# Walking a nanobody across a bacterial DUF1659 domain, edit by edit

The target was a DUF1659 domain-containing protein from bacteria, and the binder was a nanobody, a single antibody domain. Every structure here, and every statement about binding, is a computer prediction and not a laboratory measurement.

Target sequence: MKGGLVMPVVVIPYDSRLQLNLVTGTDPESGKPIIKRTYFNNVKESAAEQDIFDVATQLVSLQKDSLDSIELTKNFELTS

Starting nanobody sequence: EVQLVESGGGLVQAGGSLRLSCVASGISFDTNIVAWYRQPPGNERDWVATINNGIMVEADSVKGRFTVSRDNAKNTLYLQMNSLEPEDTATYYCWDGQQKIWGQGTLVTVSS

Predicted complex (target, then binder):
Amino acid sequence: MKGGLVMPVVVIPYDSRLQLNLVTGTDPESGKPIIKRTYFNNVKESAAEQDIFDVATQLVSLQKDSLDSIELTKNFELTS
Amino acid sequence: EVQLVESGGGLVQAGGSLRLSCVASGISFDTNIVAWYRQPPGNERDWVATINNGIMVEADSVKGRFTVSRDNAKNTLYLQMNSLEPEDTATYYCWDGQQKIWGQGTLVTVSS
């Protein structure tokens, strides 16, 4: 590049993953919860965490299993 | 008064496609969590797909075959159903999470 223009790094987010961890029972020997994991891979980078949480809690509200936890994995590509 | 009205249901052969619409009146869908559910004959209502501000999630049973979209200018939620199977036969319902209301449903029958 002549003339001193530098192309900055571009951060490109791509598909985030939403994971629901649901309690389906209790292990009678250890007393620890039995966890079922459910994944959704098409969460846009722009989605607000509150909106993601609202989706997760709505989905759980229509099931008998209780929510243990919600995990969000964000992913990024670095390019120029 | 708040209403959700589904349309686009009907009879279709296996392998076919249908597009369902859900028009809201009395509220705006723009920022609401909204979803499609379905109730097969003689069974409980099952979740199909949800859209909420840049998040769209769908049940495994319809993954890759159904697409949810929203047209905020028309205050309308869509369900594009492709590669339909007899097991997709159900009454399809639109649901608004802000008002916690259901539409009346539209029947989809998939024949072999």

Residues are numbered sequentially along each chain, not by an antibody numbering scheme.

The target's site combined a helix, strands and loops. The helix supplied greasy V55, L59 and L62, along with I52, polar Q58 and two acids, D51 and D54. Strand residues L18, Y39 and F40 lay beside it, and N42, V43, K44, S46 and A47 formed a loop edge.

The nanobody met this surface mostly through its second binding loop, CDR2. There, binder I55 touched the target's V43, A47, I52 and V55, binder V57 touched F40, and binder N52 and N53 both hydrogen-bonded to D51. Binder I33 in CDR1 and W95 in CDR3 reached the helix, as did framework residues Y37 and W47. Each mutant below was compared with the parent sequence, meaning the best design up to that point.

## N53H with M56L

This mutant carried two CDR2 edits, N53H and M56L, and was predicted to bind more weakly than the parent sequence. Binder N53 had hydrogen-bonded to the target's D51 and packed against it, while binder M56 only grazed N42. Neither new side chain could be placed reliably. Losing the N53 contact may have mattered, but the edits were made together, so the blame cannot be divided. The parent sequence stayed unchanged.

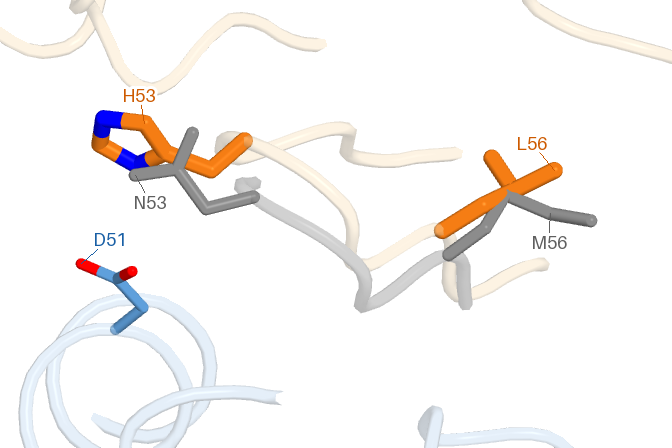
N53H and M56L in the binder, with the old side chains in gray, the new ones in orange and target residue D51 in blue. Throughout, dashed lines are the polar contacts of just the one model drawn; only those that persist from model to model count as bonds in the text.

## I55W with W95S

The edits I55W, in CDR2, and W95S, in CDR3, were together predicted to weaken binding greatly. Binder I55 had sat among the target's V43, A47, I52 and V55, and binder W95 had lain against Q58. The model gave no dependable position for either replacement. Tryptophan is much bulkier than isoleucine, and serine much smaller than tryptophan, so poor fit at either place is a plausible inference. The parent sequence was kept.

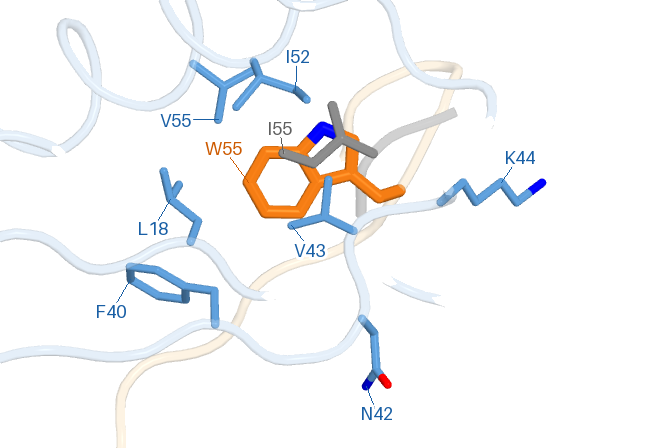
I55W in the binder, near target residues L18, F40, N42, V43, K44, I52 and V55.

## I55V with V57L

Two greasy CDR2 residues changed size here, I55V becoming smaller and V57L larger, and the pair was predicted to strengthen binding. Binder V55 kept its contacts with the target's I52 and V55 and added D51, but gave up V43 and A47. Binder L57 held on to F40 and also reached the target's V55. Elsewhere, the backbone hydrogen bond between binder G54 and K44 disappeared, and binder W95 gained L62. A better size match is a reasonable inference, though neither edit can claim the gain alone. Both edits entered the parent sequence.

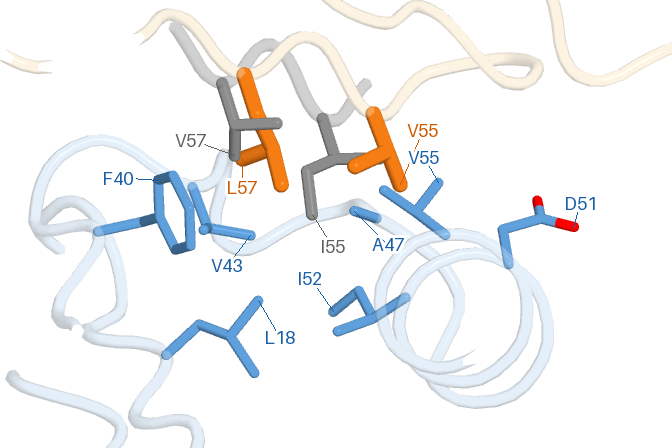
I55V and V57L in the binder, near target residues L18, F40, V43, A47, D51, I52 and V55.

## I33M

In CDR1, the edit I33M was predicted to weaken binding. Binder I33 had packed against the target's D54 and Q58; M33 kept both and added V55. The contacts therefore don't explain the loss. One possible reason is that methionine's longer, more flexible side chain was harder to settle here. The parent sequence retained I33.

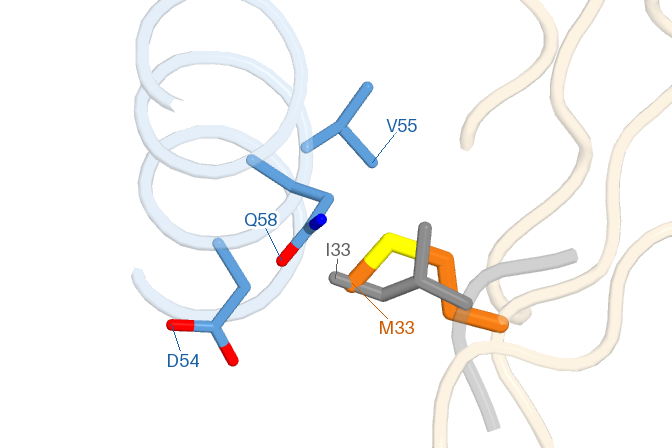
I33M in the binder, near target residues D54, V55 and Q58.

## G97L

The CDR3 edit G97L was predicted to make binding far weaker. G97 had come only lightly near the target's Q58, so little direct contact was at stake. The leucine could not be positioned with confidence. Glycine has no side chain, and the added bulk may simply have been hard to accommodate. G97 remained in the parent sequence.

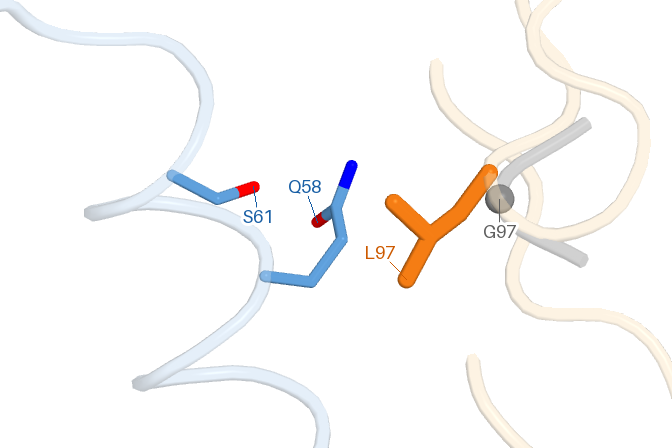
G97L in the binder, near target residues Q58 and S61.

## G54E

With the CDR2 edit G54E, the mutant was predicted to bind more tightly than the parent sequence. Glycine had made only slight contact with the target's K44 and A47. The new E54 hydrogen-bonded to S46 and packed against S46 and A47, while neighboring binder M56 picked up a contact with K44. A likely reason is that a longer side chain could cover loop surface that glycine left bare. The edit joined the parent sequence.

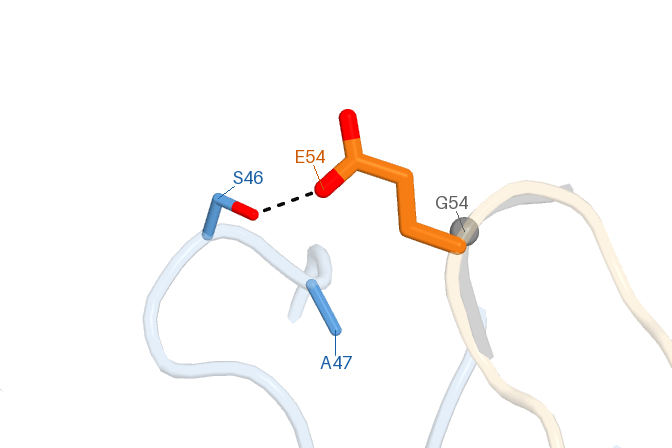
G54E in the binder, near target residues S46 and A47.

## G97P

A second edit at the CDR3 glycine, G97P, was predicted to weaken binding. Proline actually touched the target's Q58 more firmly than glycine had. Against that, binder E54 lost its packing on S46 and A47, and binder M56 lost K44. Proline is both bulkier and more rigid than glycine, which may have disturbed the fit, though the contacts alone can't prove it. The parent sequence kept its glycine.

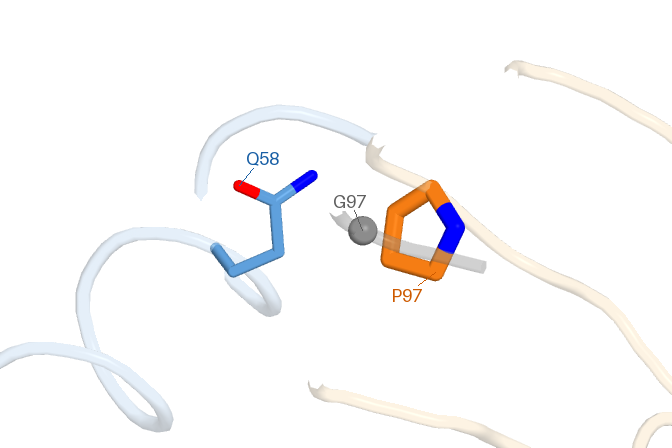
G97P in the binder, near target residue Q58.

## E58Q

E58Q, at the end of CDR2, was predicted to leave binding about the same. The edit removed a negative charge while keeping a side chain of similar size. Both E58 and Q58 of the binder came only marginally near the target's F40, which fits an inference that this position had little influence. Binder M56 did lose its contact with K44, with no clear effect. The parent sequence was not changed.

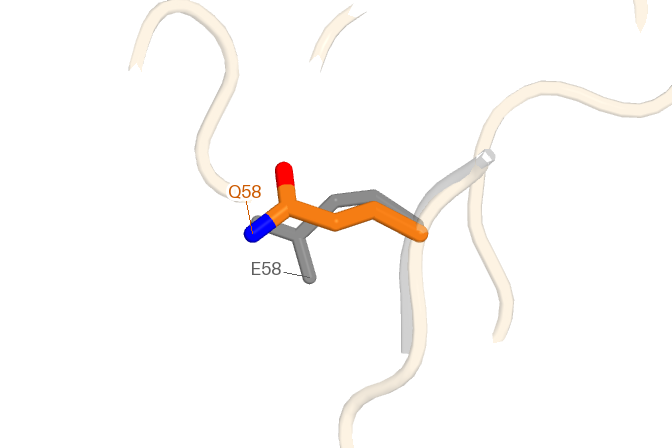
E58Q in the binder, with no target residue close enough to be drawn.

## V55I

The edit V55I put back the starting CDR2 residue, now beside L57 and E54, and was predicted to weaken binding severely. Binder I55 kept the contacts V55 had made with the target's D51, I52 and V55, and added A47. Around it, however, binder T50 lost the target's V55, N52 lost its packing on D51, and E54 lost A47. Isoleucine's extra bulk may have pushed its neighbors out of place. V55 stayed in the parent sequence.

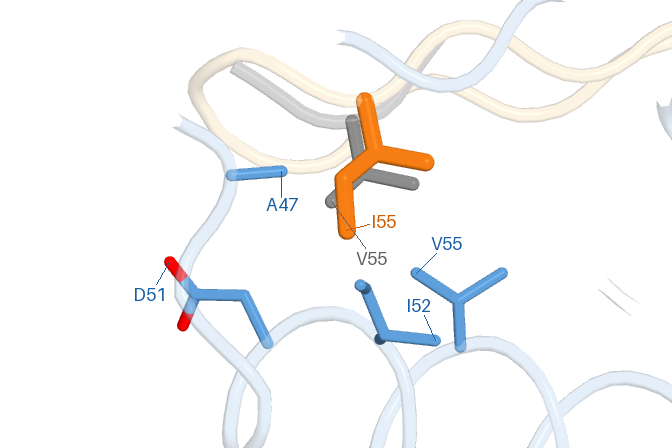
V55I in the binder, near target residues A47, D51, I52 and V55.

## G97R

Next at the CDR3 glycine came G97R, which was predicted to bind far more weakly. The glycine had only skimmed the target's Q58, and the arginine had no reliable modelled position. Although the target's helix carries acids that might attract a positive charge, no such contact was seen with confidence. As with the other side chains tried here, added size is the simpler suspect. The parent sequence kept G97.

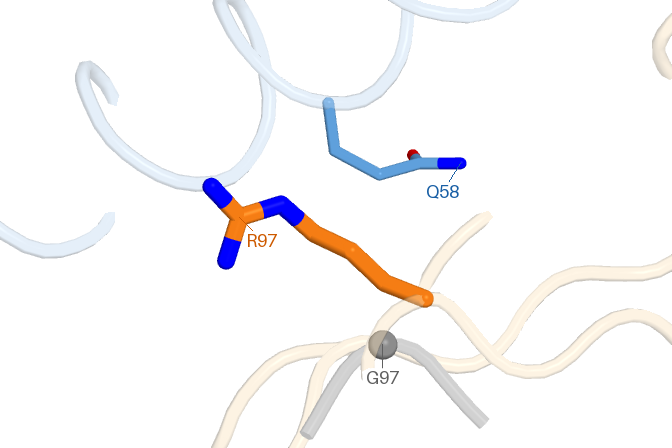
G97R in the binder, near target residue Q58.

## N52V with L57N

Here the CDR2 edits N52V and L57N were combined, and the mutant was predicted to bind far more weakly. Binder N52 had hydrogen-bonded to the backbone of D51 and packed on D51 and the target's V55. Binder L57 had packed on F40 and that same V55. Neither replacement was placed with confidence. Putting polar asparagine against greasy F40 and V55 could plausibly cost binding, but this mutant can't separate that from the change at position 52. Neither edit was kept.

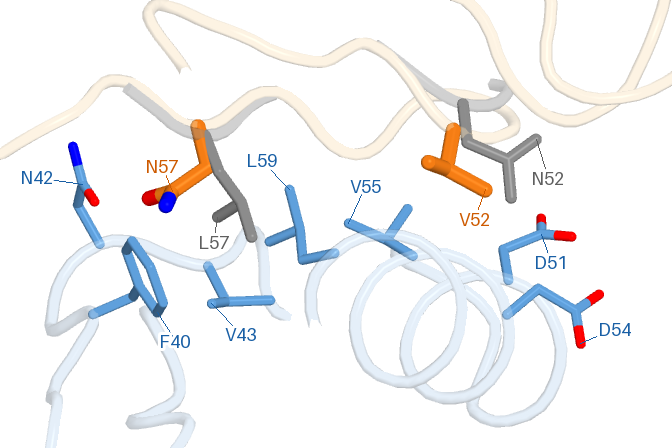
N52V and L57N in the binder, laid onto the earlier design's pose, near target residues F40, N42, V43, D51, D54, V55 and L59.

## T50L

The edit T50L, at the start of CDR2, was predicted to weaken binding by a large margin. Threonine had packed on the target's V55, and the leucine that replaced it could not be placed reliably. Leucine is greasier, which might seem to suit V55, but it is also larger. Limited space is therefore the likelier explanation. T50 stayed in the parent sequence.

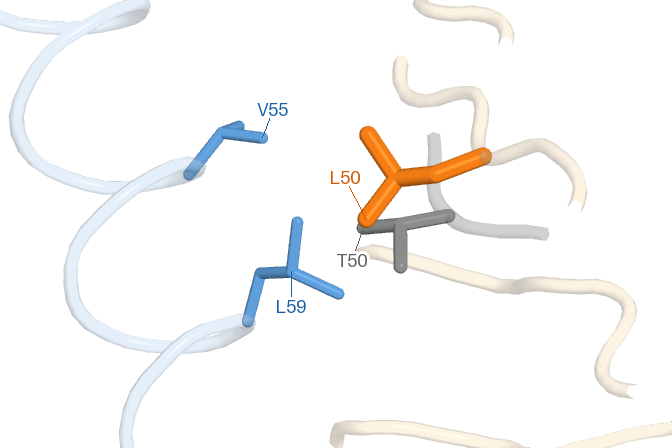
T50L in the binder, near target residues V55 and L59.

## N53D

In CDR2, N53D was predicted to bind far more weakly than the parent sequence. Binder N53 had hydrogen-bonded to the target's D51 and packed against it. Aspartate is close to asparagine in size but negatively charged, and D51 is negative too. Repulsion between like charges is a natural inference, although the new side chain's position was uncertain. The parent sequence kept N53.

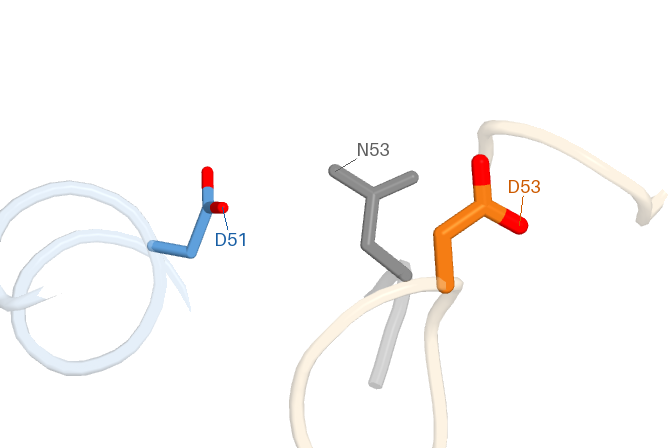
N53D in the binder, near target residue D51.

## I33V

The CDR1 edit I33V was predicted to leave binding essentially unchanged. Isoleucine had touched the target's D54 and Q58; the slightly smaller valine touched both as well as V55. Binder W102 also gained a contact with L62. These additions brought no clear predicted benefit. The two side chains are similarly greasy and branched, which may be why the position tolerated the swap. I33 remained in the parent sequence.

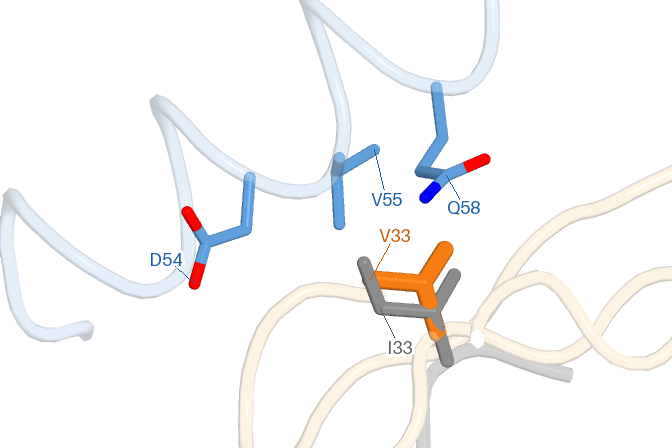
I33V in the binder, near target residues D54, V55 and Q58.

## N52D

N52D, in CDR2, was predicted to weaken binding. Asparagine had hydrogen-bonded to the backbone of D51 and packed on D51 and the target's V55. Aspartate kept the V55 contact but brought a negative charge close to D51, which is also negative. That clash of charge probably outweighed the contact binder I33 gained with V55. The parent sequence retained N52.

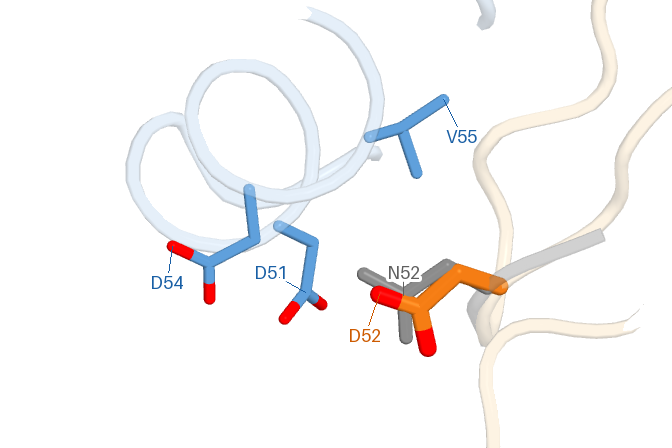
N52D in the binder, near target residues D51, D54 and V55.

## L57A with G97N

This mutant joined L57A in CDR2 to G97N in CDR3 and was predicted to bind far more weakly. Binder L57 had covered the target's F40 and V55, whereas G97 had only brushed Q58. Neither new side chain had a trustworthy position. Alanine is too short to replace all of leucine's greasy surface, a probable cost, but asparagine at 97 may have contributed as well. The parent sequence stayed as it was.

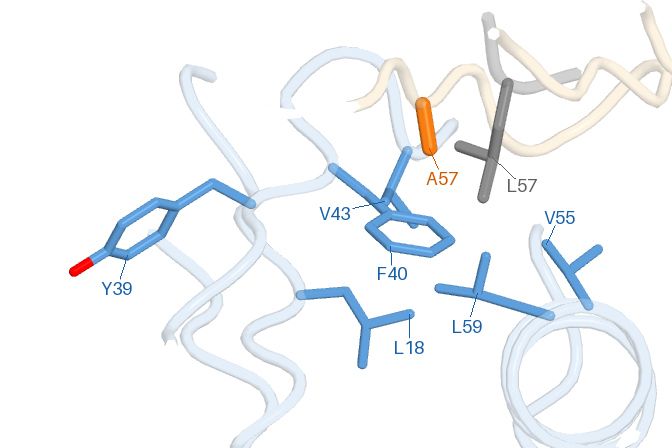
L57A in the binder, near target residues L18, Y39, F40, V43, V55 and L59.

## N52L

The single CDR2 edit N52L was predicted to strengthen binding. It gave up asparagine's hydrogen bond to the backbone of D51, yet leucine still packed on D51 and the target's V55. Binder I33 gained a contact with V55 too. The likely reason is that a greasy side chain suited V55 well enough to repay the lost hydrogen bond. L52 became part of the parent sequence.

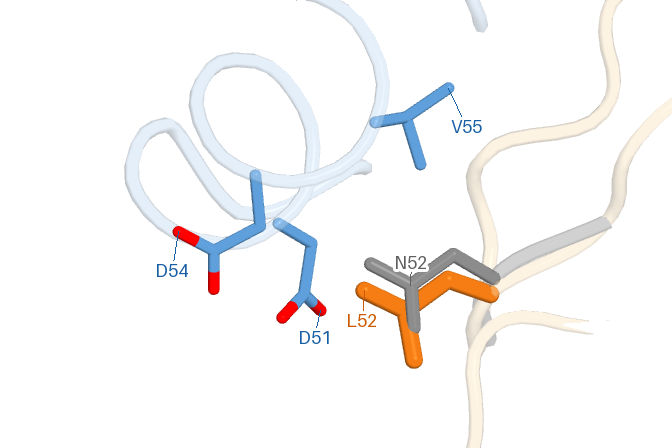
N52L in the binder, near target residues D51, D54 and V55.

## E54L

The CDR2 edit E54L was predicted to make little difference to binding. E54 now packed on the target's A47, and leucine covered both A47 and S46. Meanwhile, binder I33 lost V55 and binder W95 lost L62, so gains and losses may have roughly cancelled. The result also suggests that a negative charge was not essential at this position. E54 was kept.

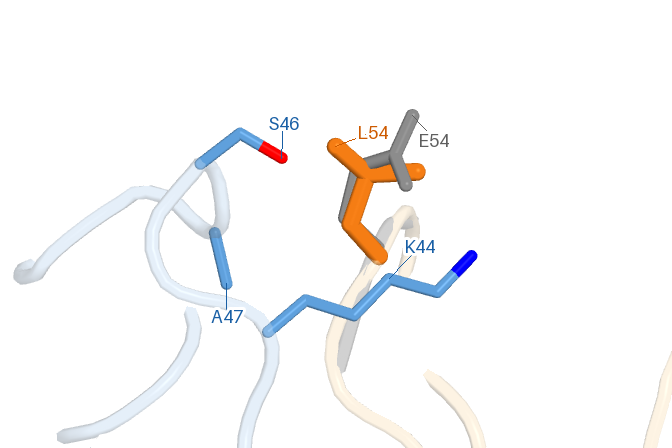
E54L in the binder, near target residues K44, S46 and A47.

## E54Q with W95F

E54Q in CDR2 and W95F in CDR3 were tried together and were predicted to leave binding much as it was. Binder Q54 held the same A47 contact as E54. Binder F95 kept L62 but no longer packed on Q58, which W95 had also touched. Both swaps preserved broad character, one long and polar, the other aromatic, which may explain the small change; opposing effects can't be excluded. The parent sequence was left alone.

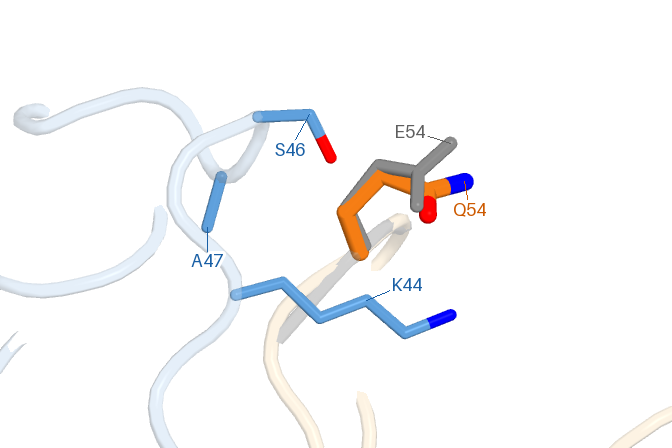
E54Q in the binder, near target residues K44, S46 and A47.

## The final design

The best design carried N52L, G54E, I55V and V57L, and was predicted to bind far more tightly than the starting nanobody. Confidence in its modelled interface was only moderate.

Final nanobody sequence: EVQLVESGGGLVQAGGSLRLSCVASGISFDTNIVAWYRQPPGNERDWVATILNEVMLEADSVKGRFTVSRDNAKNTLYLQMNSLEPEDTATYYCWDGQQKIWGQGTLVTVSS

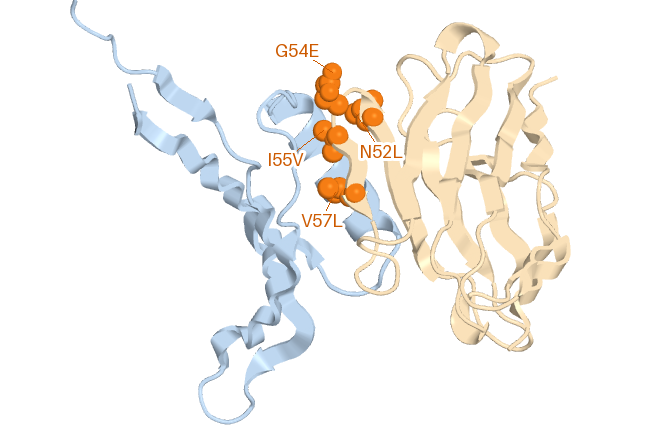
The whole final complex, with the target in pale blue, the binder in pale orange and the side chains that differ from the start as orange spheres.

## What this target wants from a binder

The predictions favor a CDR2 that lays fitted, greasy side chains over the target's V55 and F40. At position 52, leucine was favored over asparagine, and aspartate was disfavored beside D51. Valine's own effect there is unknown, because it was tried only with L57N. Position 55 favored valine: isoleucine was much worse in the later background, and tryptophan failed alongside a second edit. Leucine looked suitable at 57, although every test there was paired with another change.

Near the target's acidic D51, position 53 favored neutral, polar asparagine. A negative charge is best avoided there, while histidine was tested only in a pair. Position 50 favored threonine over larger leucine.

At position 54, a side chain longer than glycine's helped cover the loop around S46 and A47. Glutamate and leucine were predicted to perform similarly, so reach seems to matter more than charge. Position 33 accepted isoleucine or valine, but methionine was less favorable.

In CDR3, an aromatic residue at 95 remains a sensible choice against Q58 and L62, though its evidence comes only from paired edits. Position 97 is best left as glycine: leucine, proline and arginine each weakened predicted binding, and asparagine fared badly in a pair. Position 58 mattered little in its one test. Overall, the predictions favor matching size and greasiness along the helix, keeping negative charge away from D51, and judging a new contact by what its neighbors lose.